Mutating a minibinder against an Erwiniaceae thioredoxin family protein

The target was a thioredoxin family protein from Erwiniaceae, or possibly one domain of it. Its partner was a helical minibinder of 73 residues.

Target sequence: MSDFQSLLAAGRDFNDYAQDGLVQEIEATHLYQQKLSAEQLPFAVQQMLASIKGRYSLLVAAEMWCPDCQRNVTAMNLLCQMQPRIEMKIISKARAERGLKDLLGVERIAIPCVAVLDAQHQPIGQFIERPQRVIDGDAATHEAYKRGELLLDTINDLLHIIMPADR

Starting binder: NHEEDEDEDDEEEEEEERYRKQRIEAWREKIEQLKKQLKKASSKKERRKLKDEIQYYKDKIEVNANDDDFIAQ

Structure prediction before any mutation:
Amino acid sequence: MSDFQSLLAAGRDFNDYAQDGLVQEIEATHLYQQKLSAEQLPFAVQQMLASIKGRYSLLVAAEMWCPDCQRNVTAMNLLCQMQPRIEMKIISKARAERGLKDLLGVERIAIPCVAVLDAQHQPIGQFIERPQRVIDGDAATHEAYKRGELLLDTINDLLHIIMPADR
Amino acid sequence: NHEEDEDEDDEEEEEEERYRKQRIEAWREKIEQLKKQLKKASSKKERRKLKDEIQYYKDKIEVNANDDDFIAQ
């Protein structure tokens, strides 16, 4: 069993993860879930999702106390709901420090930290902490992100990794 | 009014420390619940799953028990 397979097997589904926190953390996650629905995705994004033929895994290091996780893991869950060929498994930050850090070649785990894996559990890309638009963005973009207005950007970043790998 | 700003910073640090303690206590309670289930479990698969869940919460507590990282952020 590969190291990625072992981490995936240790991971939790979103529903178990999202119910396992302090009340305010669970409520914050619920509010972000209300910010974007499948019907609100641009038609082109819905078509890209429907076209995916391969199988992929999102191995996610995340914690309910982390606001970046509350936003981005919620967006990743919508992606997986829209396209079940993409599955998500969530491990703790502590578990990722022991088992994922070296596999990704990073000195520390900044959460949410995502290894995107193909059907053979080989890494094809990663998403670390925030969508690229936010990383490159100004203060107004950061405030929009904190309000949960950029969940689509997280989905698009993951599709940018998956679509070139999917034939 | 600098004194009000300093008081607000102290209140935020105290609030974050209360949340950290709340998380640790919630994880300890979860471990106790899981230990009770483990005492009742007979199948090898169920016992292994429960031990893994207990370790999951132990790891969280260990990382966060005296961790000033929550305060420094």
């Amino acid at each position: 069993m590969s190291d990625f397979q072992s981490l995936l097997a240790a991971g939790r589904d979103f529903n178990d993860y999202a119910q396992d926190g302090l009340v305010q953390e669970i409520e914050a996650t619920h509010l972000y879930q209300q910010k974007l629905s499948a019907e609100q995705l641009p038609f082109a994004v819905q078509q890209m999702l429907a076209s995916i033929k391969g199988r992929y895994s999102l191995l996610v290091a995340a914690e309910m106390w982390c606001p970046d996780c509350q936003r981005n893991v919620t967006a990743m869950n919508l992606l997986c709901q829209m396209q079940p060929r993409i599955e998500m498994k969530i491990i703790s930050k502590a578990r990722a420090e022991r088992g994922l850090k070296d596999l990704l070649g990073v000195e520390r785990i900044a959460i949410p930290c995502v290894a995107v894996l193909d059907a053979q559990h080989q890494p094809i890309g990663q998403f670390i902490e925030r969508p690229q638009r936010v990383i490159d963005g100004d203060a107004a973009t950061h405030e929009a992100y904190k309000r949960g207005e950029l969940l689509l950007d997280t989905i698009n970043d993951l599709l940018h990794i998956i679509m070139p790998a999917d034939r | 009014n600098h004194e009000e700003d300093e008081d607000e910073d102290d209140e935020e640090e105290e609030e974050e420390e209360r949340y950290r303690k709340q998380r640790i206590e919630a994880w300890r309670e979860k471990i106790e619940q899981l230990k009770k289930q483990l005492k009742k479990a007979s199948s090898k698969k169920e016992r292994r799953k429960l031990k893994d869940e207990i370790q999951y919460y132990k790891d969280k507590i260990e990382v966060n028990a005296n961790d000033d990282d929550f305060i420094a952020q």

The site on the target mixed loops with helices, and charged side chains with greasy ones. The binder's first helix lay against target Leu22, Gln24, Glu25 and Trp65, while its second helix met target Arg12, Asp20, Glu63, Ser92, Ala94 and Arg98. Each mutant was made from the best design so far and compared with it. All the structures and outcomes here were computed, with each design judged at its predicted interface, and none was measured.

1. The Arg48Ala mutant's predicted affinity stayed about level with that of the starting design. Neither the long, charged arginine nor the small alanine made lasting contact with the target from this spot on the binder's second helix. The mutation was not kept.

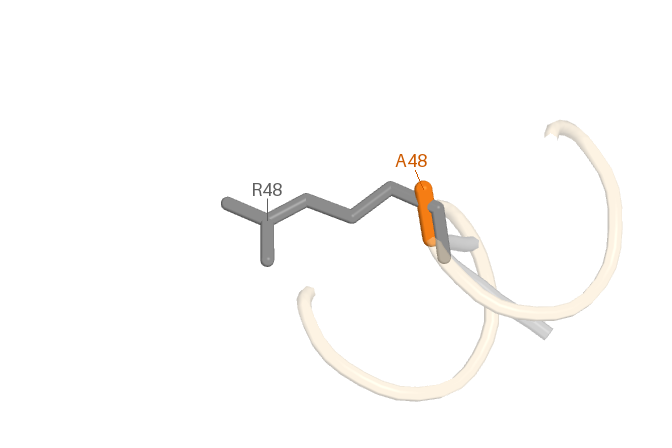
Arg48Ala, with the old side chain in gray and the new one in orange; target residues, blue in these close-ups, are too distant to be drawn here. Throughout, dashed lines are the polar contacts of just the one model drawn; a bond that most other predictions lack is treated as absent in the text.

2. Upon Lys60Met, the complex was predicted to form far less readily. Lys60, on the second helix, had made a salt bridge with target Glu63, which the uncharged methionine could not do. The mutant had no reliable placement on the target, however, so it was unclear whether the missing charge or something about methionine itself was responsible. Lysine stayed.

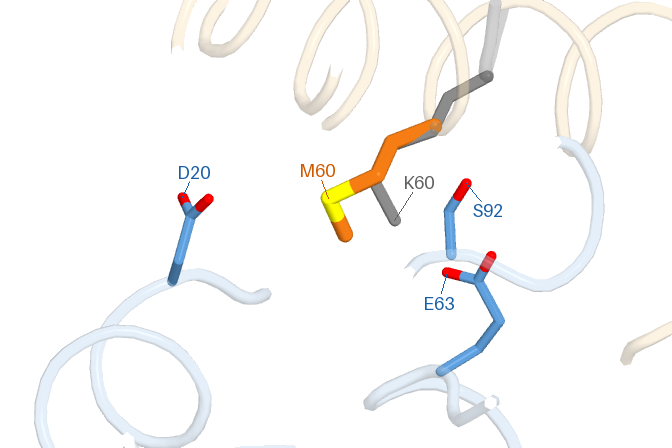
Lys60Met with target Asp20, Glu63 and Ser92.

3. Predicted binding after His2Glu was about the same. This residue sat in the loop at the start of the binder and did not engage the target before or after gaining a negative charge. The mutation was set aside.

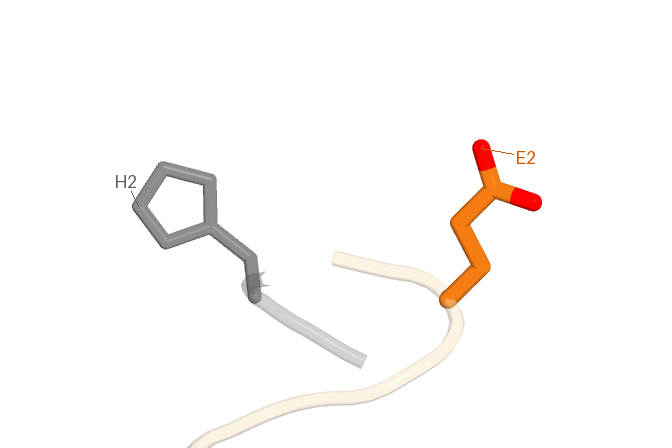
His2Glu, with the old binder laid onto the new pose and no target residue close enough to draw.

4. With Phe70Ser, the modelled complex was about as stable as before. Swapping an aromatic ring for a small polar group is a big chemical change, but neither made steady target contact from this position on the third helix. Phenylalanine remained.

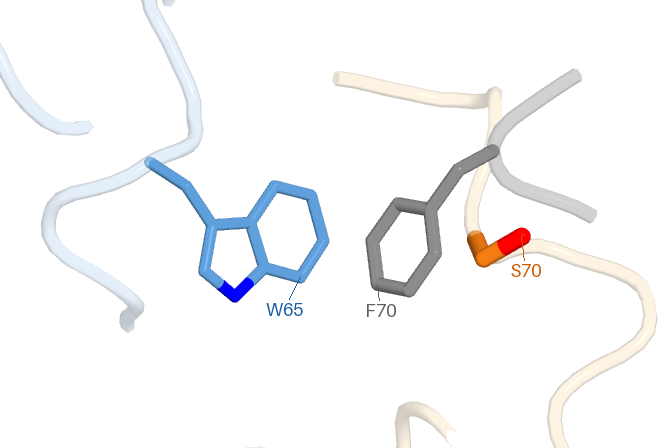
Phe70Ser with target Trp65.

5. The Asp59Glu mutant's computed affinity was roughly level with that of the best design so far. Asp59, on the second helix, had formed a salt bridge with target Arg98. Glutamate, one carbon longer, kept the bridge and also rested against the arginine. The pairing apparently tolerated either length of acid, and aspartate was retained.

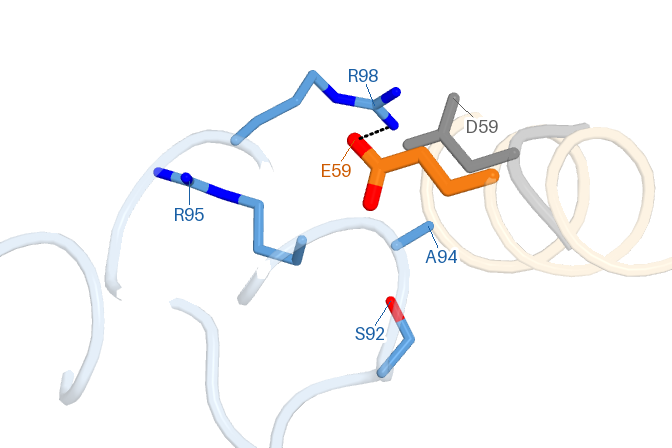
Asp59Glu with target Ser92, Ala94, Arg95 and Arg98.

6. Upon Tyr57Met, the complex was expected to form less readily. Tyr57, on the second helix, had hydrogen-bonded to target Arg12 and Asp20 while lying against Asp20. Methionine still touched Asp20 but, lacking a hydroxyl, lost the hydrogen bonds, which probably explained the decline. A new salt bridge from binder Glu62 to target Arg98 did not make up for it, and tyrosine stayed.

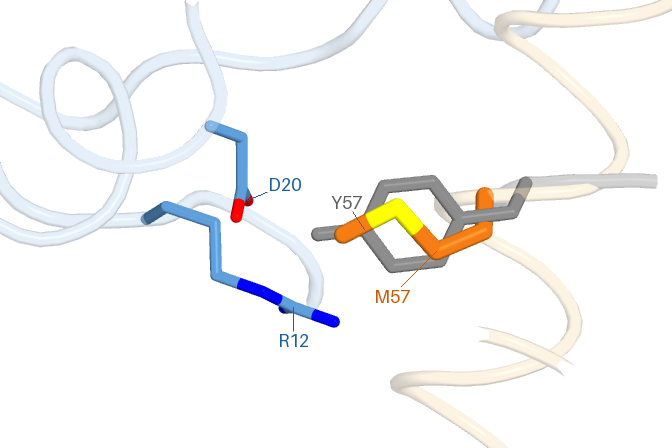
Tyr57Met with target Arg12 and Asp20.

7. Modelled binding after Asp59Trp was much weaker. The mutation replaced the acid facing target Arg98 with a large neutral ring, and the binder's position became uncertain. Lost charge, added bulk or both could have been the cause. The mutant was dropped.

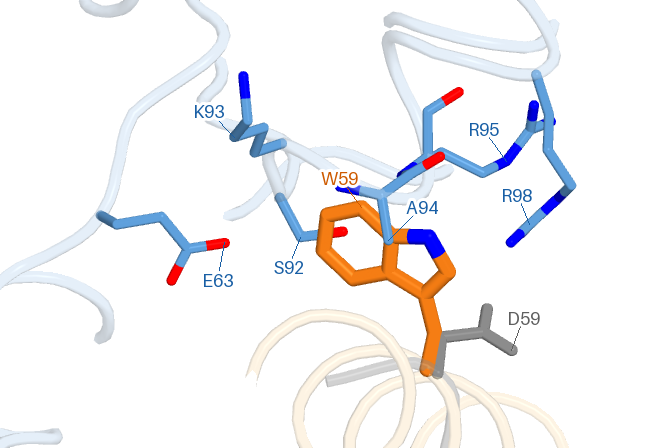
Asp59Trp laid onto the earlier design's pose, with target residues including Glu63, Ala94 and Arg98.

8. With Tyr56Ala, the predicted complex was far less stable. Tyr56, on the second helix, had pressed against target Arg12 and Ser92, whereas the alanine mutant could not be placed with confidence. A methyl group covers little of the surface a ring does, so the loss of that packing was the likely cause. Tyrosine was retained.

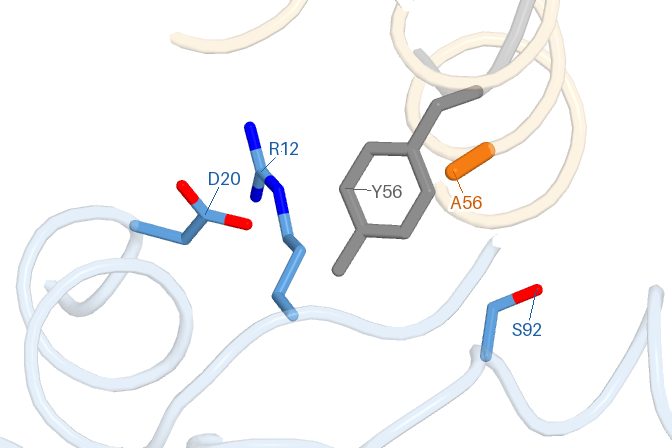
Tyr56Ala with target Arg12, Asp20 and Ser92.

9. The Arg23Pro mutant's predicted affinity sank far below that of the best design so far. From the first helix, Arg23 had lain against target Leu22 and Trp65 and formed a salt bridge with Glu25. Proline has neither the reach nor the charge for this, and it also tends to break helices. No dependable pose emerged to separate those explanations, and the mutation was discarded.

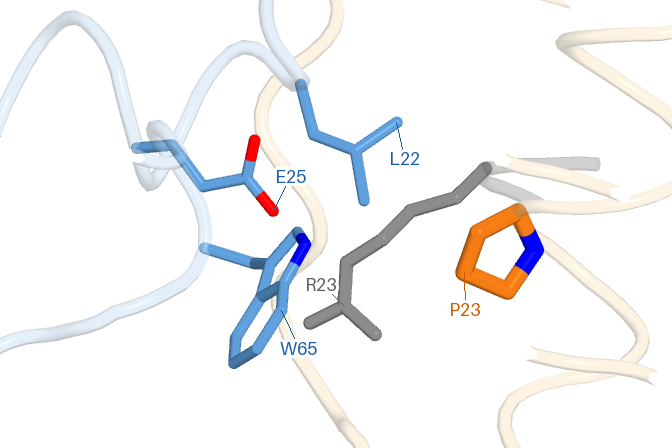
Arg23Pro laid onto the earlier design's pose, with target Leu22, Glu25 and Trp65.

10. Upon Asp59Val, the modelled complex formed much less readily, with no clear binding pose. Valine is close to aspartate in size, so bulk alone seemed a poor explanation for the results at this position. It cannot form the salt bridge to target Arg98, and its branched shape suits helices poorly. Aspartate stayed.

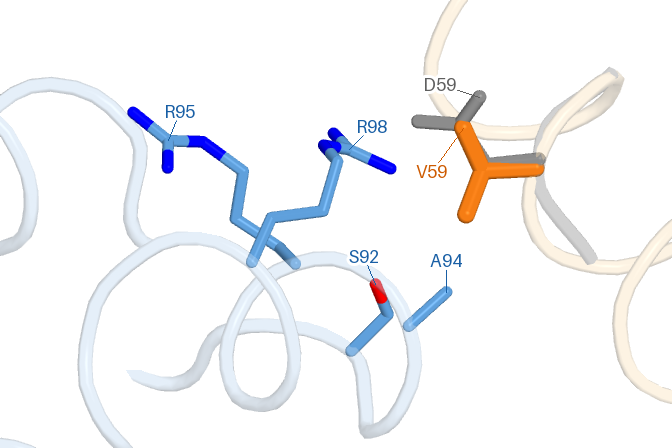
Asp59Val laid onto the earlier design's pose, with target Ser92, Ala94, Arg95 and Arg98.

11. Computed binding after Gln22Asn was far weaker. Gln22, on the first helix, had leaned on target Leu22, and the mutant's placement was unreliable. Asparagine carries the same amide on a shorter stem and is less comfortable in a helix, but so modest a contact did not readily explain so large a drop. The mutation was not kept.

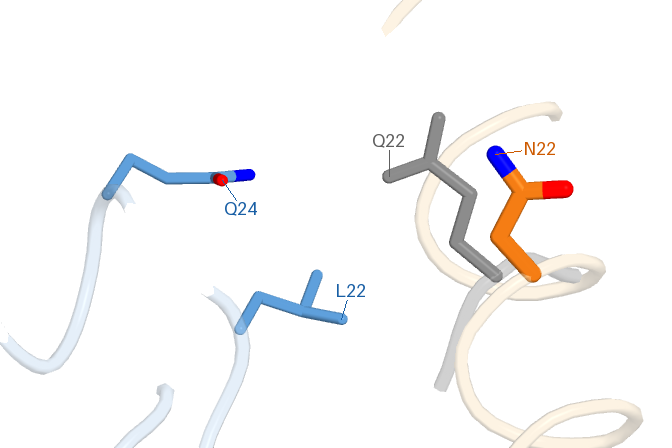
Gln22Asn laid onto the earlier design's pose, with target Leu22 and Gln24.

12. With Asp59Gln, the complex was expected to be much less stable, and its arrangement was uncertain. Glutamine has nearly the shape of the tolerated glutamate but lacks its charge. Together with the tryptophan and valine results, this suggested that the position needed a negative charge to pair with target Arg98. Aspartate again remained.

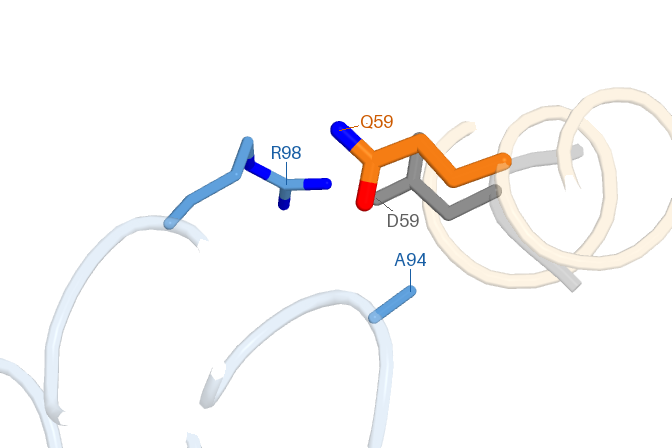
Asp59Gln laid onto the earlier design's pose, with target Ala94 and Arg98.

13. The Ala26Met mutant's predicted affinity rose above that of the best design so far. Ala26, on the first helix, had made no lasting target contact, while the longer methionine reached target Gly21 and Leu22. Glycine leaves its backbone exposed and leucine is greasy, so a flexible nonpolar side chain plausibly helped by covering them. Met26 was carried forward.

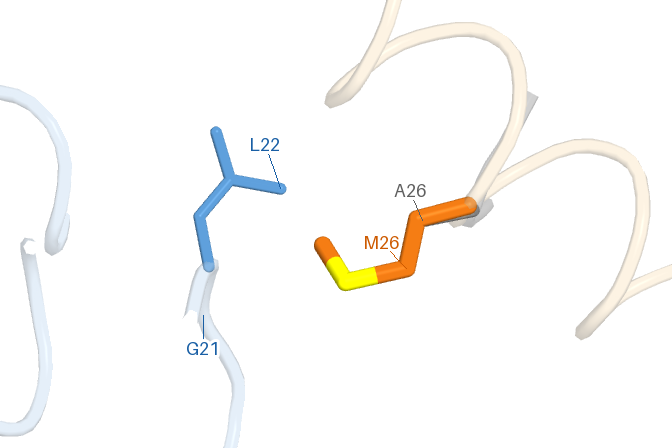
Ala26Met with target Gly21 and Leu22.

14. Upon Lys60Leu, the complex was predicted to form more readily. Leucine gave up the salt bridge with target Glu63 and nestled against that residue instead. Elsewhere, binder Trp27 gained a hydrogen bond to the backbone of target Asp20, and binder Val63 met target Lys93, hinting at a slightly different fit. The charge was thus dispensable here. Why methionine had fared so poorly remained unclear, since both side chain shape and the presence of Met26 differed between the tests. Leu60 was carried forward.

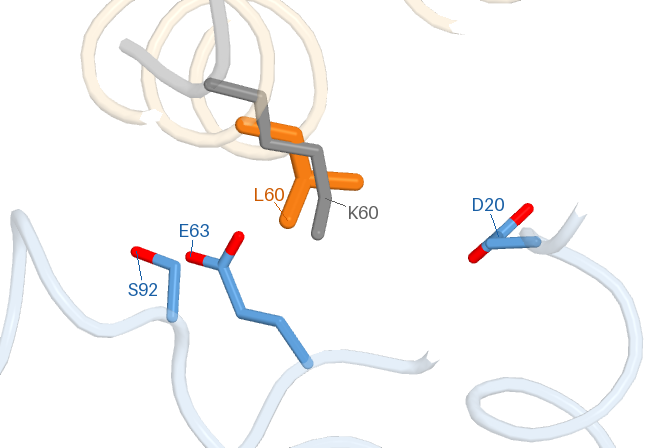
Lys60Leu with target Asp20, Glu63 and Ser92.

15. Expected binding after Phe70Trp was about the same as for the design carrying Met26 and Leu60. The larger ring found no more steady contact from the third helix than phenylalanine had, and it was not adopted.

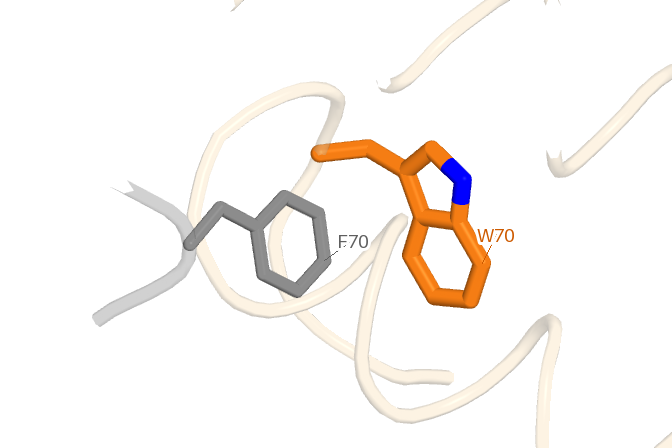
Phe70Trp, with the old binder laid onto the new pose and no target residue close enough to draw.

16. With Gln73Ala, the computed complex was about as stable as before. The binder's last residue, in a loop, stayed out of the interface as either amino acid, so trimming it removed no interaction. Glutamine remained.

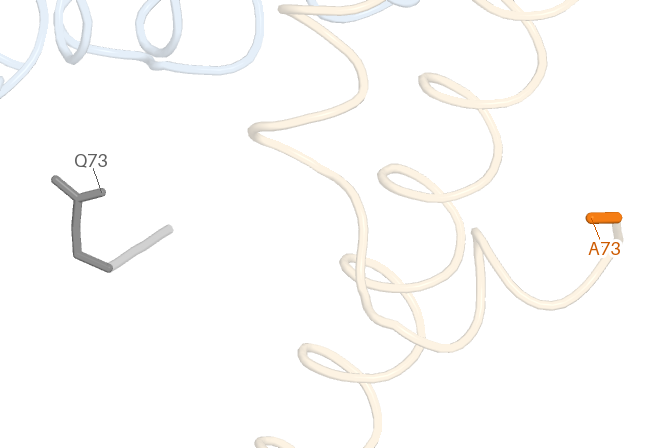
Gln73Ala, with the old binder laid onto the new pose and no target residue close enough to draw.

17. The Phe70Asp mutant's modelled affinity stayed about level with that of the best design so far. Like the other residues tried here, aspartate did not hold on to the target. A salt bridge appeared elsewhere, between binder Glu53 and target Arg12, without an evident benefit. The mutation was set aside.

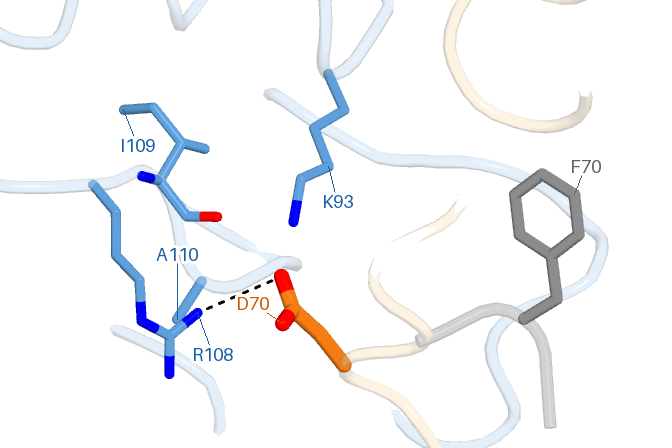
Phe70Asp, with the old binder laid onto the new pose and target Lys93, Arg108, Ile109 and Ala110 drawn.

18. Upon Trp27Tyr, the complex was predicted to form more readily. Trp27, on the first helix, had hydrogen-bonded to the backbone of target Asp20. Tyrosine did so too and also settled against that residue, suggesting that its smaller ring fitted the loop better. Binder Glu62 gained contact with target Ala94, while binder Gln22, Asp59 and Leu60 lost their packing against target Leu22, Ala94 and Glu63, respectively. Tyr27 was kept.

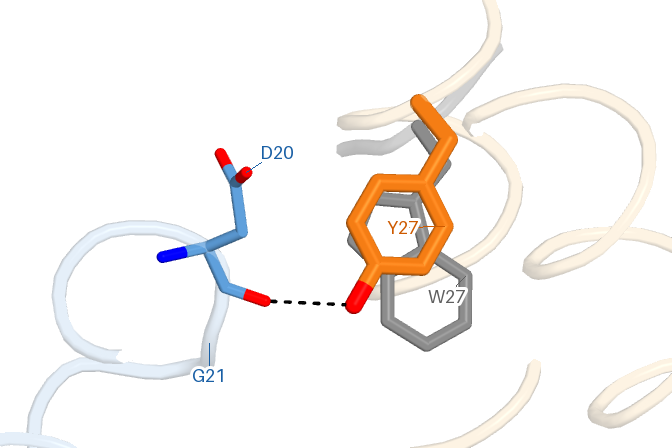
Trp27Tyr with target Asp20 and Gly21.

The best design overall combined Ala26Met, Lys60Leu and Trp27Tyr. Its predicted binding was far better than that of the starting design, and its interface was modelled with confidence.

Final binder: NHEEDEDEDDEEEEEEERYRKQRIEMYREKIEQLKKQLKKASSKKERRKLKDEIQYYKDLIEVNANDDDFIAQ

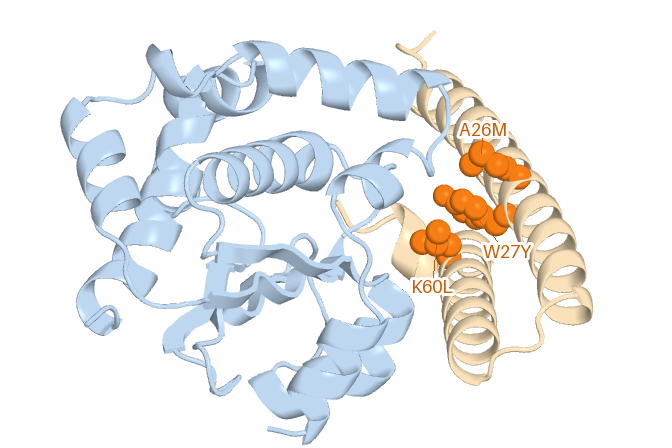
The whole final complex, with the target in pale blue, the binder in pale orange and the side chains that differ from the start as orange spheres.

On the binder's first helix, the predictions favored covering the target loop from Asp20 to Leu22. That meant a long nonpolar side chain at 26, where methionine ended up against target Gly21, and a hydrogen-bonding ring at 27, preferably tyrosine. Arg23 supplied both a positive charge for target Glu25 and a long stem for Leu22 and Trp65. Tyr19, which was never mutated, covered target Leu22 and Gln24.

On the second helix, they favored a large ring at 56 against target Arg12, a tyrosine at 57 to hydrogen-bond with Arg12 and Asp20, and an acid at 59 facing Arg98. Leucine was preferred at 60, although it ended without steady target contact. Binder Val63 sat against target Glu63, Trp65, Lys93 and Ala94, and binder Glu53, Glu62 and the third helix's Asp69 paired with target Arg12, Arg98 and Lys93, respectively. None of these last four positions was tested.

The predictions argued against a neutral residue at binder position 59, alanine at 56, proline at 23 and asparagine at 22, and against methionine at 57 or, at least in the starting design, at 60. Mutations at 2, 48, 70 and 73 made little difference. Overall, the models favored acids opposite this target's basic residues, with tyrosines and nonpolar side chains fitted closely to its loops.